# Swapping side chains on an antibody against a CopG family regulator

The target, a CopG family transcriptional regulator from Corynebacterium: MSYQDLVAITPATVDLSVASESMAYGDEEGAVIDLLIEAQKSGELSSGMIEAALRCELDRPYIELVEELAREIPS

The starting antibody Fv: VH: EVKLQESGPSLVKPSQTLSLTCSVTGDPLAGSFISWIRQFPGNRLEYMGFVALTGGANYNPSLKSRISITRDTSKNQYYLDLNSVTTEDTAVYYCANLKRGYWGQGTTVTVSS VL: DIELTQSPATLSVTPGNSVSISCRASQSLEDDKGKNYLFWYQQKSHESPRLLIKYASTLESGIPSRFSGSGSGTDFTLSINSVETEDLAVYFCQQSWSLPQTFGGGTKLEIK

Here is the predicted structure of the unmutated complex.
Amino acid sequence: MSYQDLVAITPATVDLSVASESMAYGDEEGAVIDLLIEAQKSGELSSGMIEAALRCELDRPYIELVEELAREIPS
Amino acid sequence: EVKLQESGPSLVKPSQTLSLTCSVTGDPLAGSFISWIRQFPGNRLEYMGFVALTGGANYNPSLKSRISITRDTSKNQYYLDLNSVTTEDTAVYYCANLKRGYWGQGTTVTVSS
Amino acid sequence: DIELTQSPATLSVTPGNSVSISCRASQSLEDDKGKNYLFWYQQKSHESPRLLIKYASTLESGIPSRFSGSGSGTDFTLSINSVETEDLAVYFCQQSWSLPQTFGGGTKLEIK
């Protein structure tokens, strides 16, 4: 899984500009985290996005941010 | 060349807010997770928190009620605010990219009356 | 928080001899792929920390090969073969397994 796979399932209304900037600097891990935070800000973060992000090449300890965001999605 | 540089006051009075700036140059670090770490007298290092490029931050729970880490994308600057300081906040303060192993040179802050 | 305990607190060594520094974690830092989230830093007087070893055993680019790291799980070792006078420093371990990231208390290496 990659950042592009995550983007593909992200609602079009989520602002990608910051995550795209992270990608431009070669920071895919930062880009994945940025995108999830933007989706959360707009109320559009889904469990599908979390699952896709966890399949990306995320390293510790930053994967804990993804897990924290997952716990904040209503059941 | 990547360079991180801390700046701010060297002396702060108890109960005030400590405010520091980290200036980042060298293009590959933009968008990184910039962290603040402090080193107390006696060498103990403490991770304080970091800020992501989006402005989302993570804080050490020991500081969460007093700390704010923010950024200004237009200036490649990252900010630390630590409220209600005491003499126990006297330390050398570093900004760093822990993911890539880059550290600033540190700035010494003394909290004293 | 993950506690990192370093030993000894101070070492004194004659140049040319070898030393080992221990770091013990309060929980495992090893993932299901065998990767260990333990890092070693060198800090010379009046300088910022310098990264030596990544992921327990990977030497950082530009670091002399006399430095090496070993161990897994909760027990880690930094080794310096044939210590040189410029190795006078404090050495720290750091974990990136979990937030908040934490550091060991340091080991001061003195050159005799």

Numbering runs sequentially along each chain. Antibody residues are marked VH or VL, and the target's are called out as such. Every structure here is predicted, and every binding label is computed from those structures, with nothing measured.

The site combines greasy helical surface with acidic patches. At the start, VH F33 and F50 meet the target's Y62, VH L53 and T54 rest on its V18, and VH K99 pairs with its D27 and E29. VL gathers around the target's D59, R60, P61 and E64. A script picks the swaps, and each mutant is built on the incumbent, the best design so far, and compared with it.

## VH F33K and VL S98H

Applied to this binder, VH F33K with VL S98H is predicted to be highly detrimental to binding. VH F33, in CDR-H1, packs against the target's G30, I33 and Y62, while VL S98, in CDR-L3, hydrogen-bonds to its E64. The mutant cannot be placed reliably, so its contacts are unknown. A charge in a greasy patch is a plausible culprit, though either swap could be responsible.

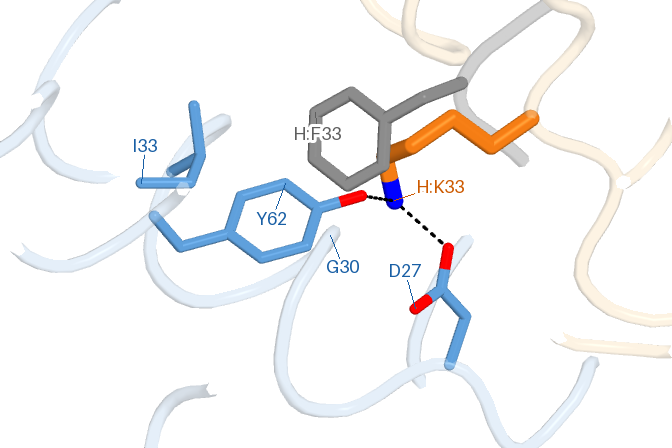
VH F33K by the target's D27, G30, I33 and Y62, with the old side chain gray, the new one orange and target residues blue. The close-ups each come from a single predicted structure, whose polar contacts are dashed; the text goes by what most predictions agree on, which may be fewer bonds.

## VH D27T and VL L99M

VH D27T with VL L99M is likely a setback. VH position 27 has no stable hold on the target either way. In CDR-L3, VL M99 keeps leucine's packing on the target's P61 and its backbone hydrogen bond to E64. The contacts leave this decline unexplained.

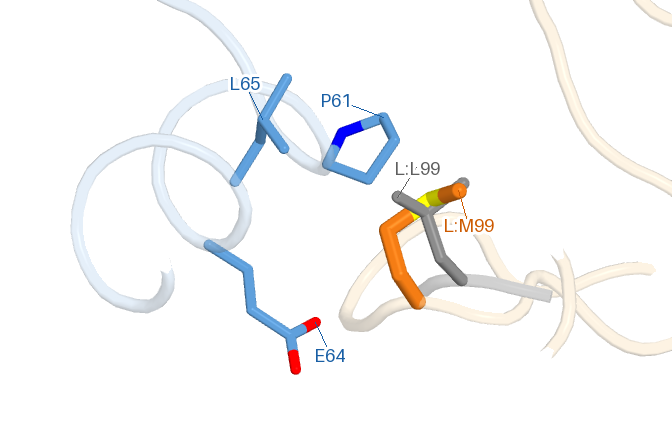
VL L99M with the target's P61, E64 and L65.

## VH L53I and VH N58D

Modelled binding suffers with the CDR-H2 pair VH L53I and N58D. Leucine lies against the target's V18 and S22, but isoleucine, which branches closer to the backbone, only grazes them. VH N58 brushes the target's L65, while its replacement puts a negative charge near the target's E68. VL S96 also loses its packing on the target's P61. Looser packing and repulsion may both contribute.

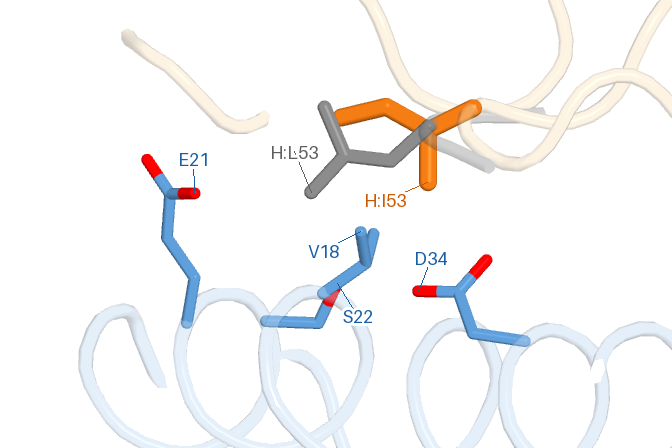
VH L53I beside the target's V18, E21, S22 and D34.

## VH G56Y and VH N58D

For the VH G56Y and N58D mutant, predicted affinity improves. Glycine, with no side chain, hardly reaches the target's I37, whereas tyrosine packs on both I37 and L65. This time VH D58 makes no lasting contact. Covering those hydrophobic residues probably outweighs the packing lost by VH K99 and VL S96, though the tyrosine is not tested alone. Both swaps enter the incumbent.

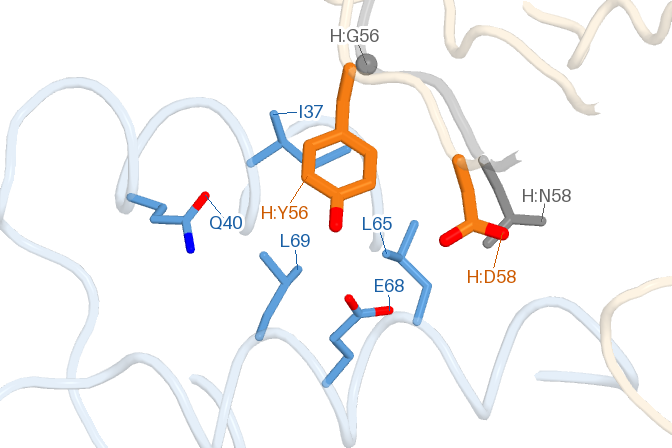
VH G56Y and N58D near the target's I37, L65 and E68.

## VH D27L and VH S32R

Against the incumbent, VH D27L with S32R likely loses on binding by a wide margin. VH position 27 stays uninvolved. VH S32 only skims the target's D27, and arginine forms a salt bridge there. But VH K99 loses its own bridge to that aspartate, and VH F33 and F50 slip off the target's G30 and Y62, respectively. The new bridge may simply replace an old one while disturbing the packing.

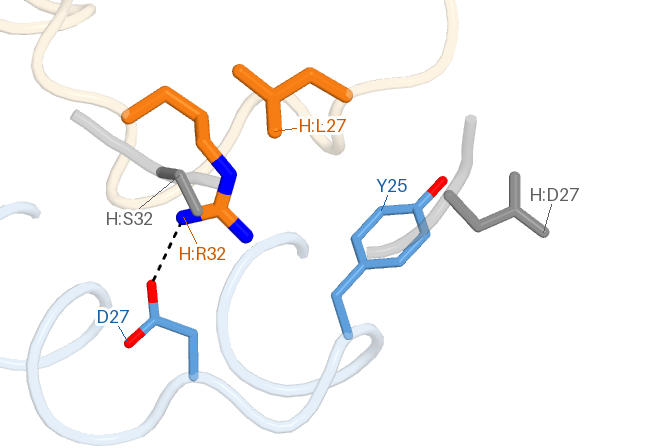
VH S32R and D27L with the target's Y25 and D27.

## VH P28L and VH L53R

The computed verdict on VH P28L with L53R is improved binding. In this incumbent, VH L53 sits only loosely against the target. Arginine packs along the target's V18 and E21 and hydrogen-bonds to S22, which suggests that a long chain with a polar tip suits this mixed surface. VH P28 brushes the target's Y25, and leucine finds no consistent partner. Despite the lost bond between VL S98 and the target's E64, both swaps carry forward.

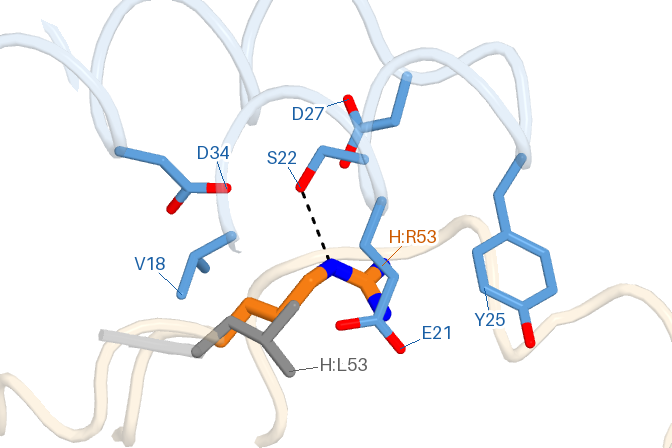
VH L53R among the target's V18, E21, S22 and D27.

## VH F50Y and VL S98Y

Applied to this binder, VH F50Y with VL S98Y is predicted to do serious harm to binding. VH F50, in CDR-H2, presses on the target's Y62 and L65, while tyrosine keeps just a glancing touch on L65. Its hydroxyl may fit poorly there. VL Y98 packs on the target's E64, which serine only brushes in this incumbent, but the pair gains nothing overall.

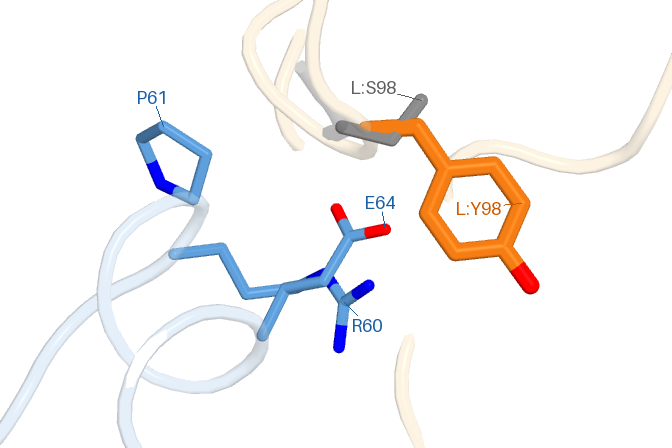
VL S98Y next to the target's R60, P61 and E64.

## VH T54Y and VL S98F

VH T54Y with VL S98F is likely a major setback. VH T54 nestles against the target's V18, D34 and I37, with its backbone hydrogen-bonded to K41, while VL S98 is only lightly engaged. The mutant yields no trustworthy arrangement of the complex. A ring may be too large for threonine's niche, but the blame cannot be separated from the VL swap.

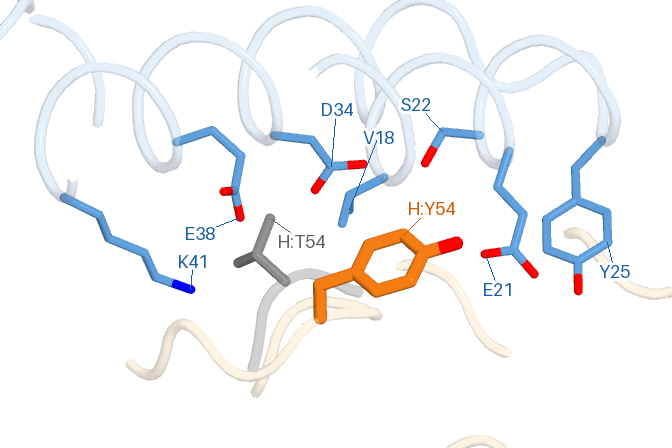
VH T54Y with the target's V18, D34, E38 and K41.

## VH L29I

Evaluated on its own, VH L29I helps predicted binding. This CDR-H1 residue shifts its packing from the target's Y25 to D27. Meanwhile VH R53 leaves the target's V18 to pack on Y25 and form a salt bridge with D27, and VH F33 regains the target's G30. The benefit seems to come from how the neighbors settle. This mutant becomes the incumbent.

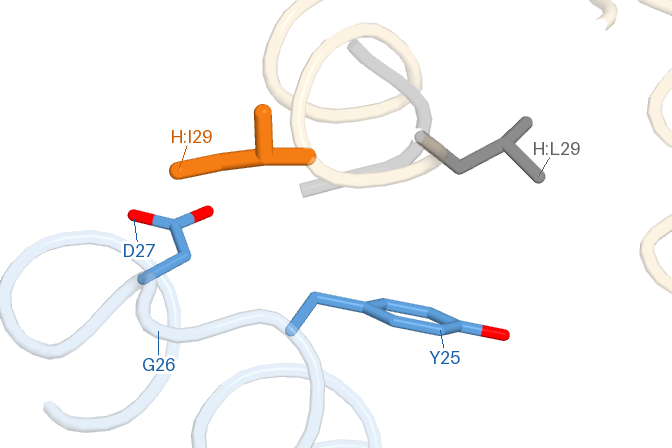
VH L29I by the target's Y25, G26 and D27.

## VH Y56E and VL L99F

For the VH Y56E and VL L99F mutant, predicted affinity declines. Glutamate still touches the target's I37 but trades L65 for K41, giving up aromatic cover of a greasy patch. VL F99 keeps leucine's contacts and spreads onto the target's Y62, E64 and L65, while VH F50 loses Y62. The larger ring may be displacing a neighbor, so a wider footprint need not be a better one.

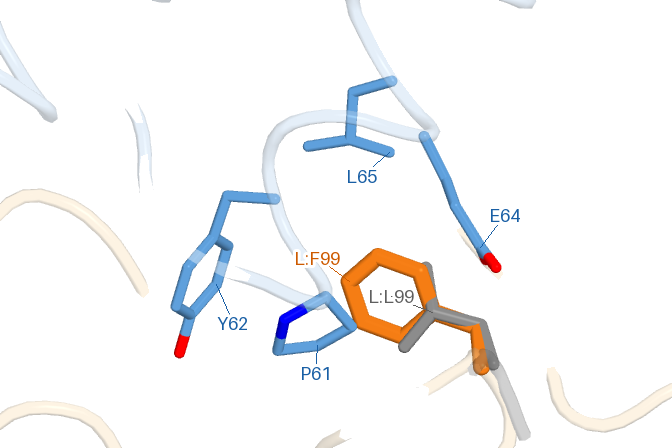
VL L99F against the target's P61, Y62, E64 and L65.

## VH F33M and VH R53I

Against the incumbent, VH F33M with R53I likely loses heavily on binding. Methionine keeps the target's Y62 but lets go of G30 and I33. Isoleucine still packs on the target's Y25, yet cannot supply arginine's hydrogen bond to S22 or salt bridge to D27. VH F50 and T54 lose packing too. Both swaps strip away interactions, and either could account for much of the drop.

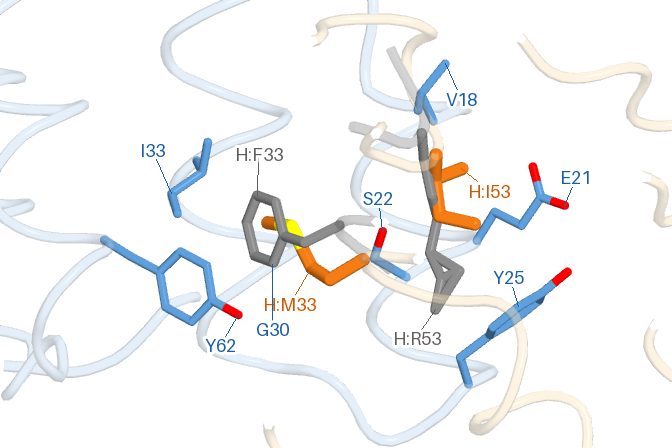
VH R53I and F33M with the target's S22, Y25, G30, I33 and Y62.

## VH R53K

The computed verdict on VH R53K is reduced binding. Lysine packs on the target's V18 and pairs with E21, abandoning arginine's contacts with S22, Y25 and D27. Positive charge alone is evidently not enough. Arginine's flat, branched tip is probably better at packing and bonding at the same time.

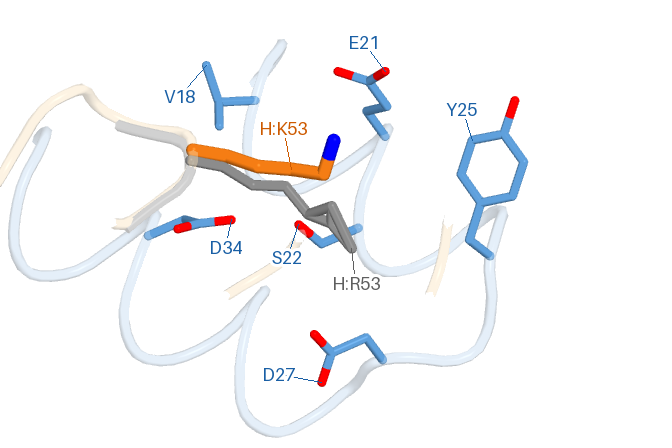
VH R53K near the target's V18, E21, S22, Y25 and D27.

## VH A52L

Applied to this binder, VH A52L is predicted to be strongly detrimental to binding. Alanine has no regular target contact, and leucine merely grazes the target's I33, I37 and L65. VH F33 loses the target's G30 and I33 and picks up P61, and VH S32 loses a hydrogen bond to the target's D27. The extra bulk in CDR-H2 appears to crowd CDR-H1.

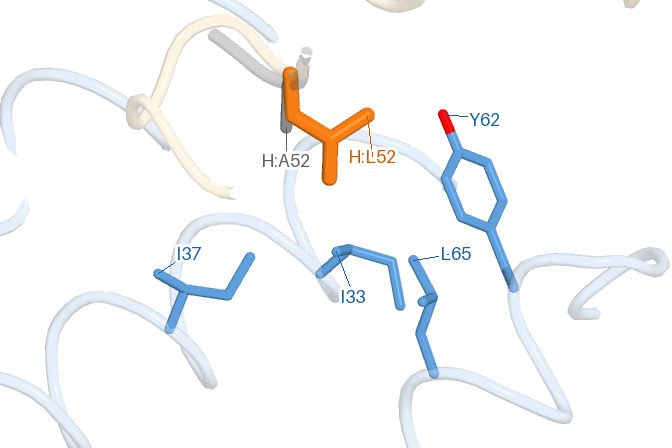
VH A52L facing the target's I33, I37, Y62 and L65.

## VH Y56M

VH Y56M is likely a large step backward. Methionine packs on the target's I37 and L65, as tyrosine does. However, VH R53 loses its hold on the target's S22, Y25 and D27, and VH R71 ends up near the target's K41, a like charge. The rigid ring may help position all of CDR-H2 in a way a flexible chain cannot.

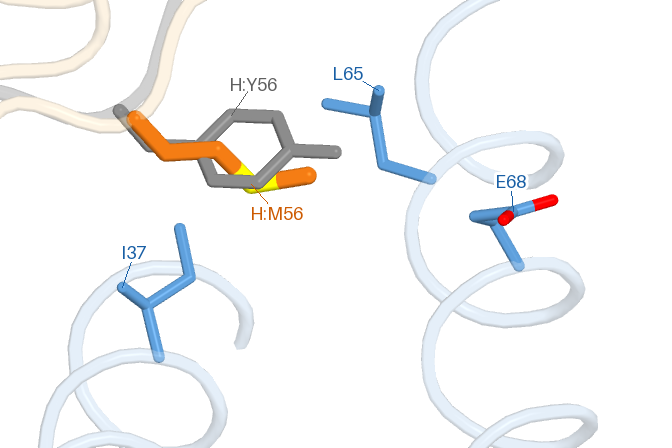
VH Y56M with the target's I37, L65 and E68.

## VL D32S

In the model, VL D32S neither helps nor hurts binding to any clear degree. Neither aspartate nor serine at this CDR-L1 position engages the target consistently, which fits the tie. The incumbent keeps its aspartate.

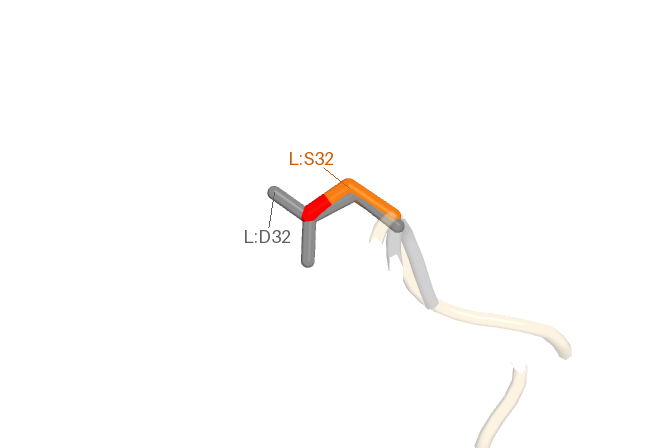
VL D32S, with no target residue close enough to be drawn.

## VL Y37H and VL S96L

For the VL Y37H and S96L mutant, predicted affinity falls sharply. VL Y37, in CDR-L1, hydrogen-bonds to the target's D59 and packs on D59 and R60. The shorter histidine keeps only R60. VL L96 skims the target's R60 and P61, just as serine does, and VH F33, F50 and R53 all lose contacts. Losing the tyrosine's grip is a plausible cause, though it is not isolated.

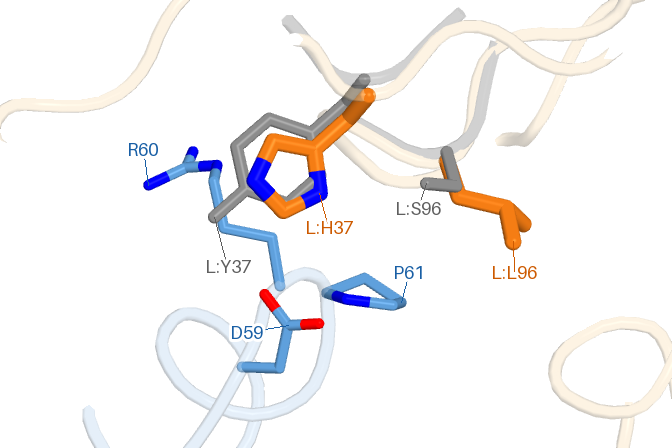
VL Y37H and S96L by the target's D59, R60 and P61.

## VH L28T and VL L99Y

Against the incumbent, VH L28T with VL L99Y likely loses badly on binding. VH L28 now rests on the target's Y25, and threonine does the same. VL Y99 keeps the backbone bond to the target's E64 but loses leucine's packing on P61, while VH I29, F33 and F50 shed contacts. The tyrosine may be too bulky here, although the VH swap could contribute.

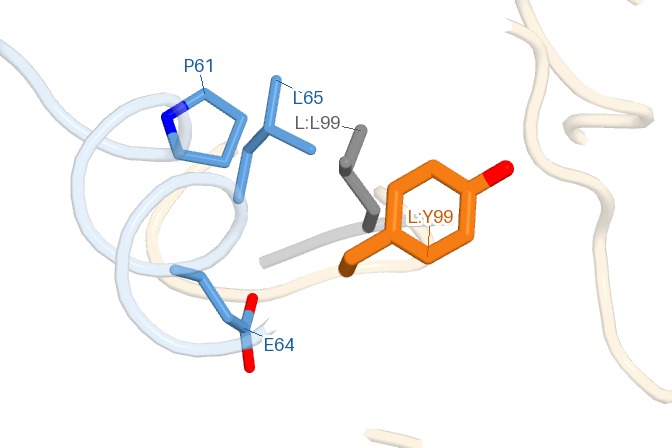
VL L99Y with the target's P61, E64 and L65.

## The resulting design

The best design overall is the incumbent established by VH L29I: VH: EVKLQESGPSLVKPSQTLSLTCSVTGDLIAGSFISWIRQFPGNRLEYMGFVARTGYADYNPSLKSRISITRDTSKNQYYLDLNSVTTEDTAVYYCANLKRGYWGQGTTVTVSS VL: DIELTQSPATLSVTPGNSVSISCRASQSLEDDKGKNYLFWYQQKSHESPRLLIKYASTLESGIPSRFSGSGSGTDFTLSINSVETEDLAVYFCQQSWSLPQTFGGGTKLEIK

It carries VH P28L, L29I, L53R, G56Y and N58D, with VL unchanged. Its modelled interface is confident, and it is predicted to bind far better than the start.

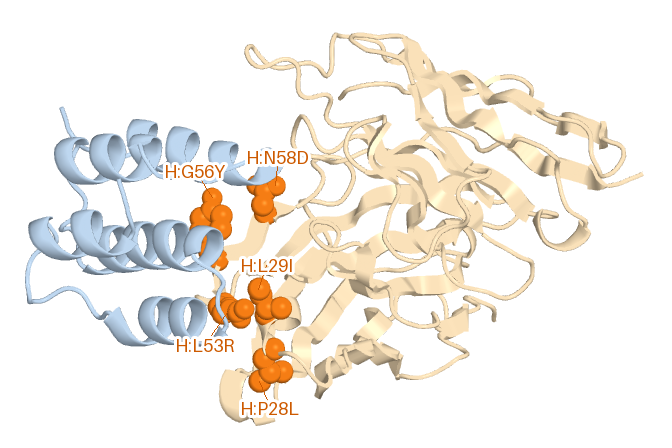
The whole final complex, with the target pale blue, the binder pale orange and side chains that differ from the start as orange spheres.

## What this target wants from a binder

The predictions favor aromatic rings over the target's hydrophobic patch of I33, I37, Y62 and L65, with phenylalanine at VH 33 and 50 and tyrosine at VH 56. Beside them, they favor a small alanine at VH 52 and a compact threonine at VH 54. Around the target's S22, Y25 and D27, arginine at VH 53 does best, supported by VH I29 and S32, while VH K99 pairs with the target's E29.

On the VL side, the predictions favor the starting residues. VL K35, Y37 and Y55 offer a positive charge and hydroxyls to the target's D59, VL W97 holds its R60, and VL L99 covers its P61 while bonding to E64 through the backbone.

The models argue against bulk at VH 52, lysine in place of VH R53 and methionine in place of VH Y56, each tested alone. Rings at VH 54, VL 98 or VL 99 also fare poorly, though only ever alongside another swap. Throughout, the predictions favor new contacts that leave the central aromatic packing largely in place.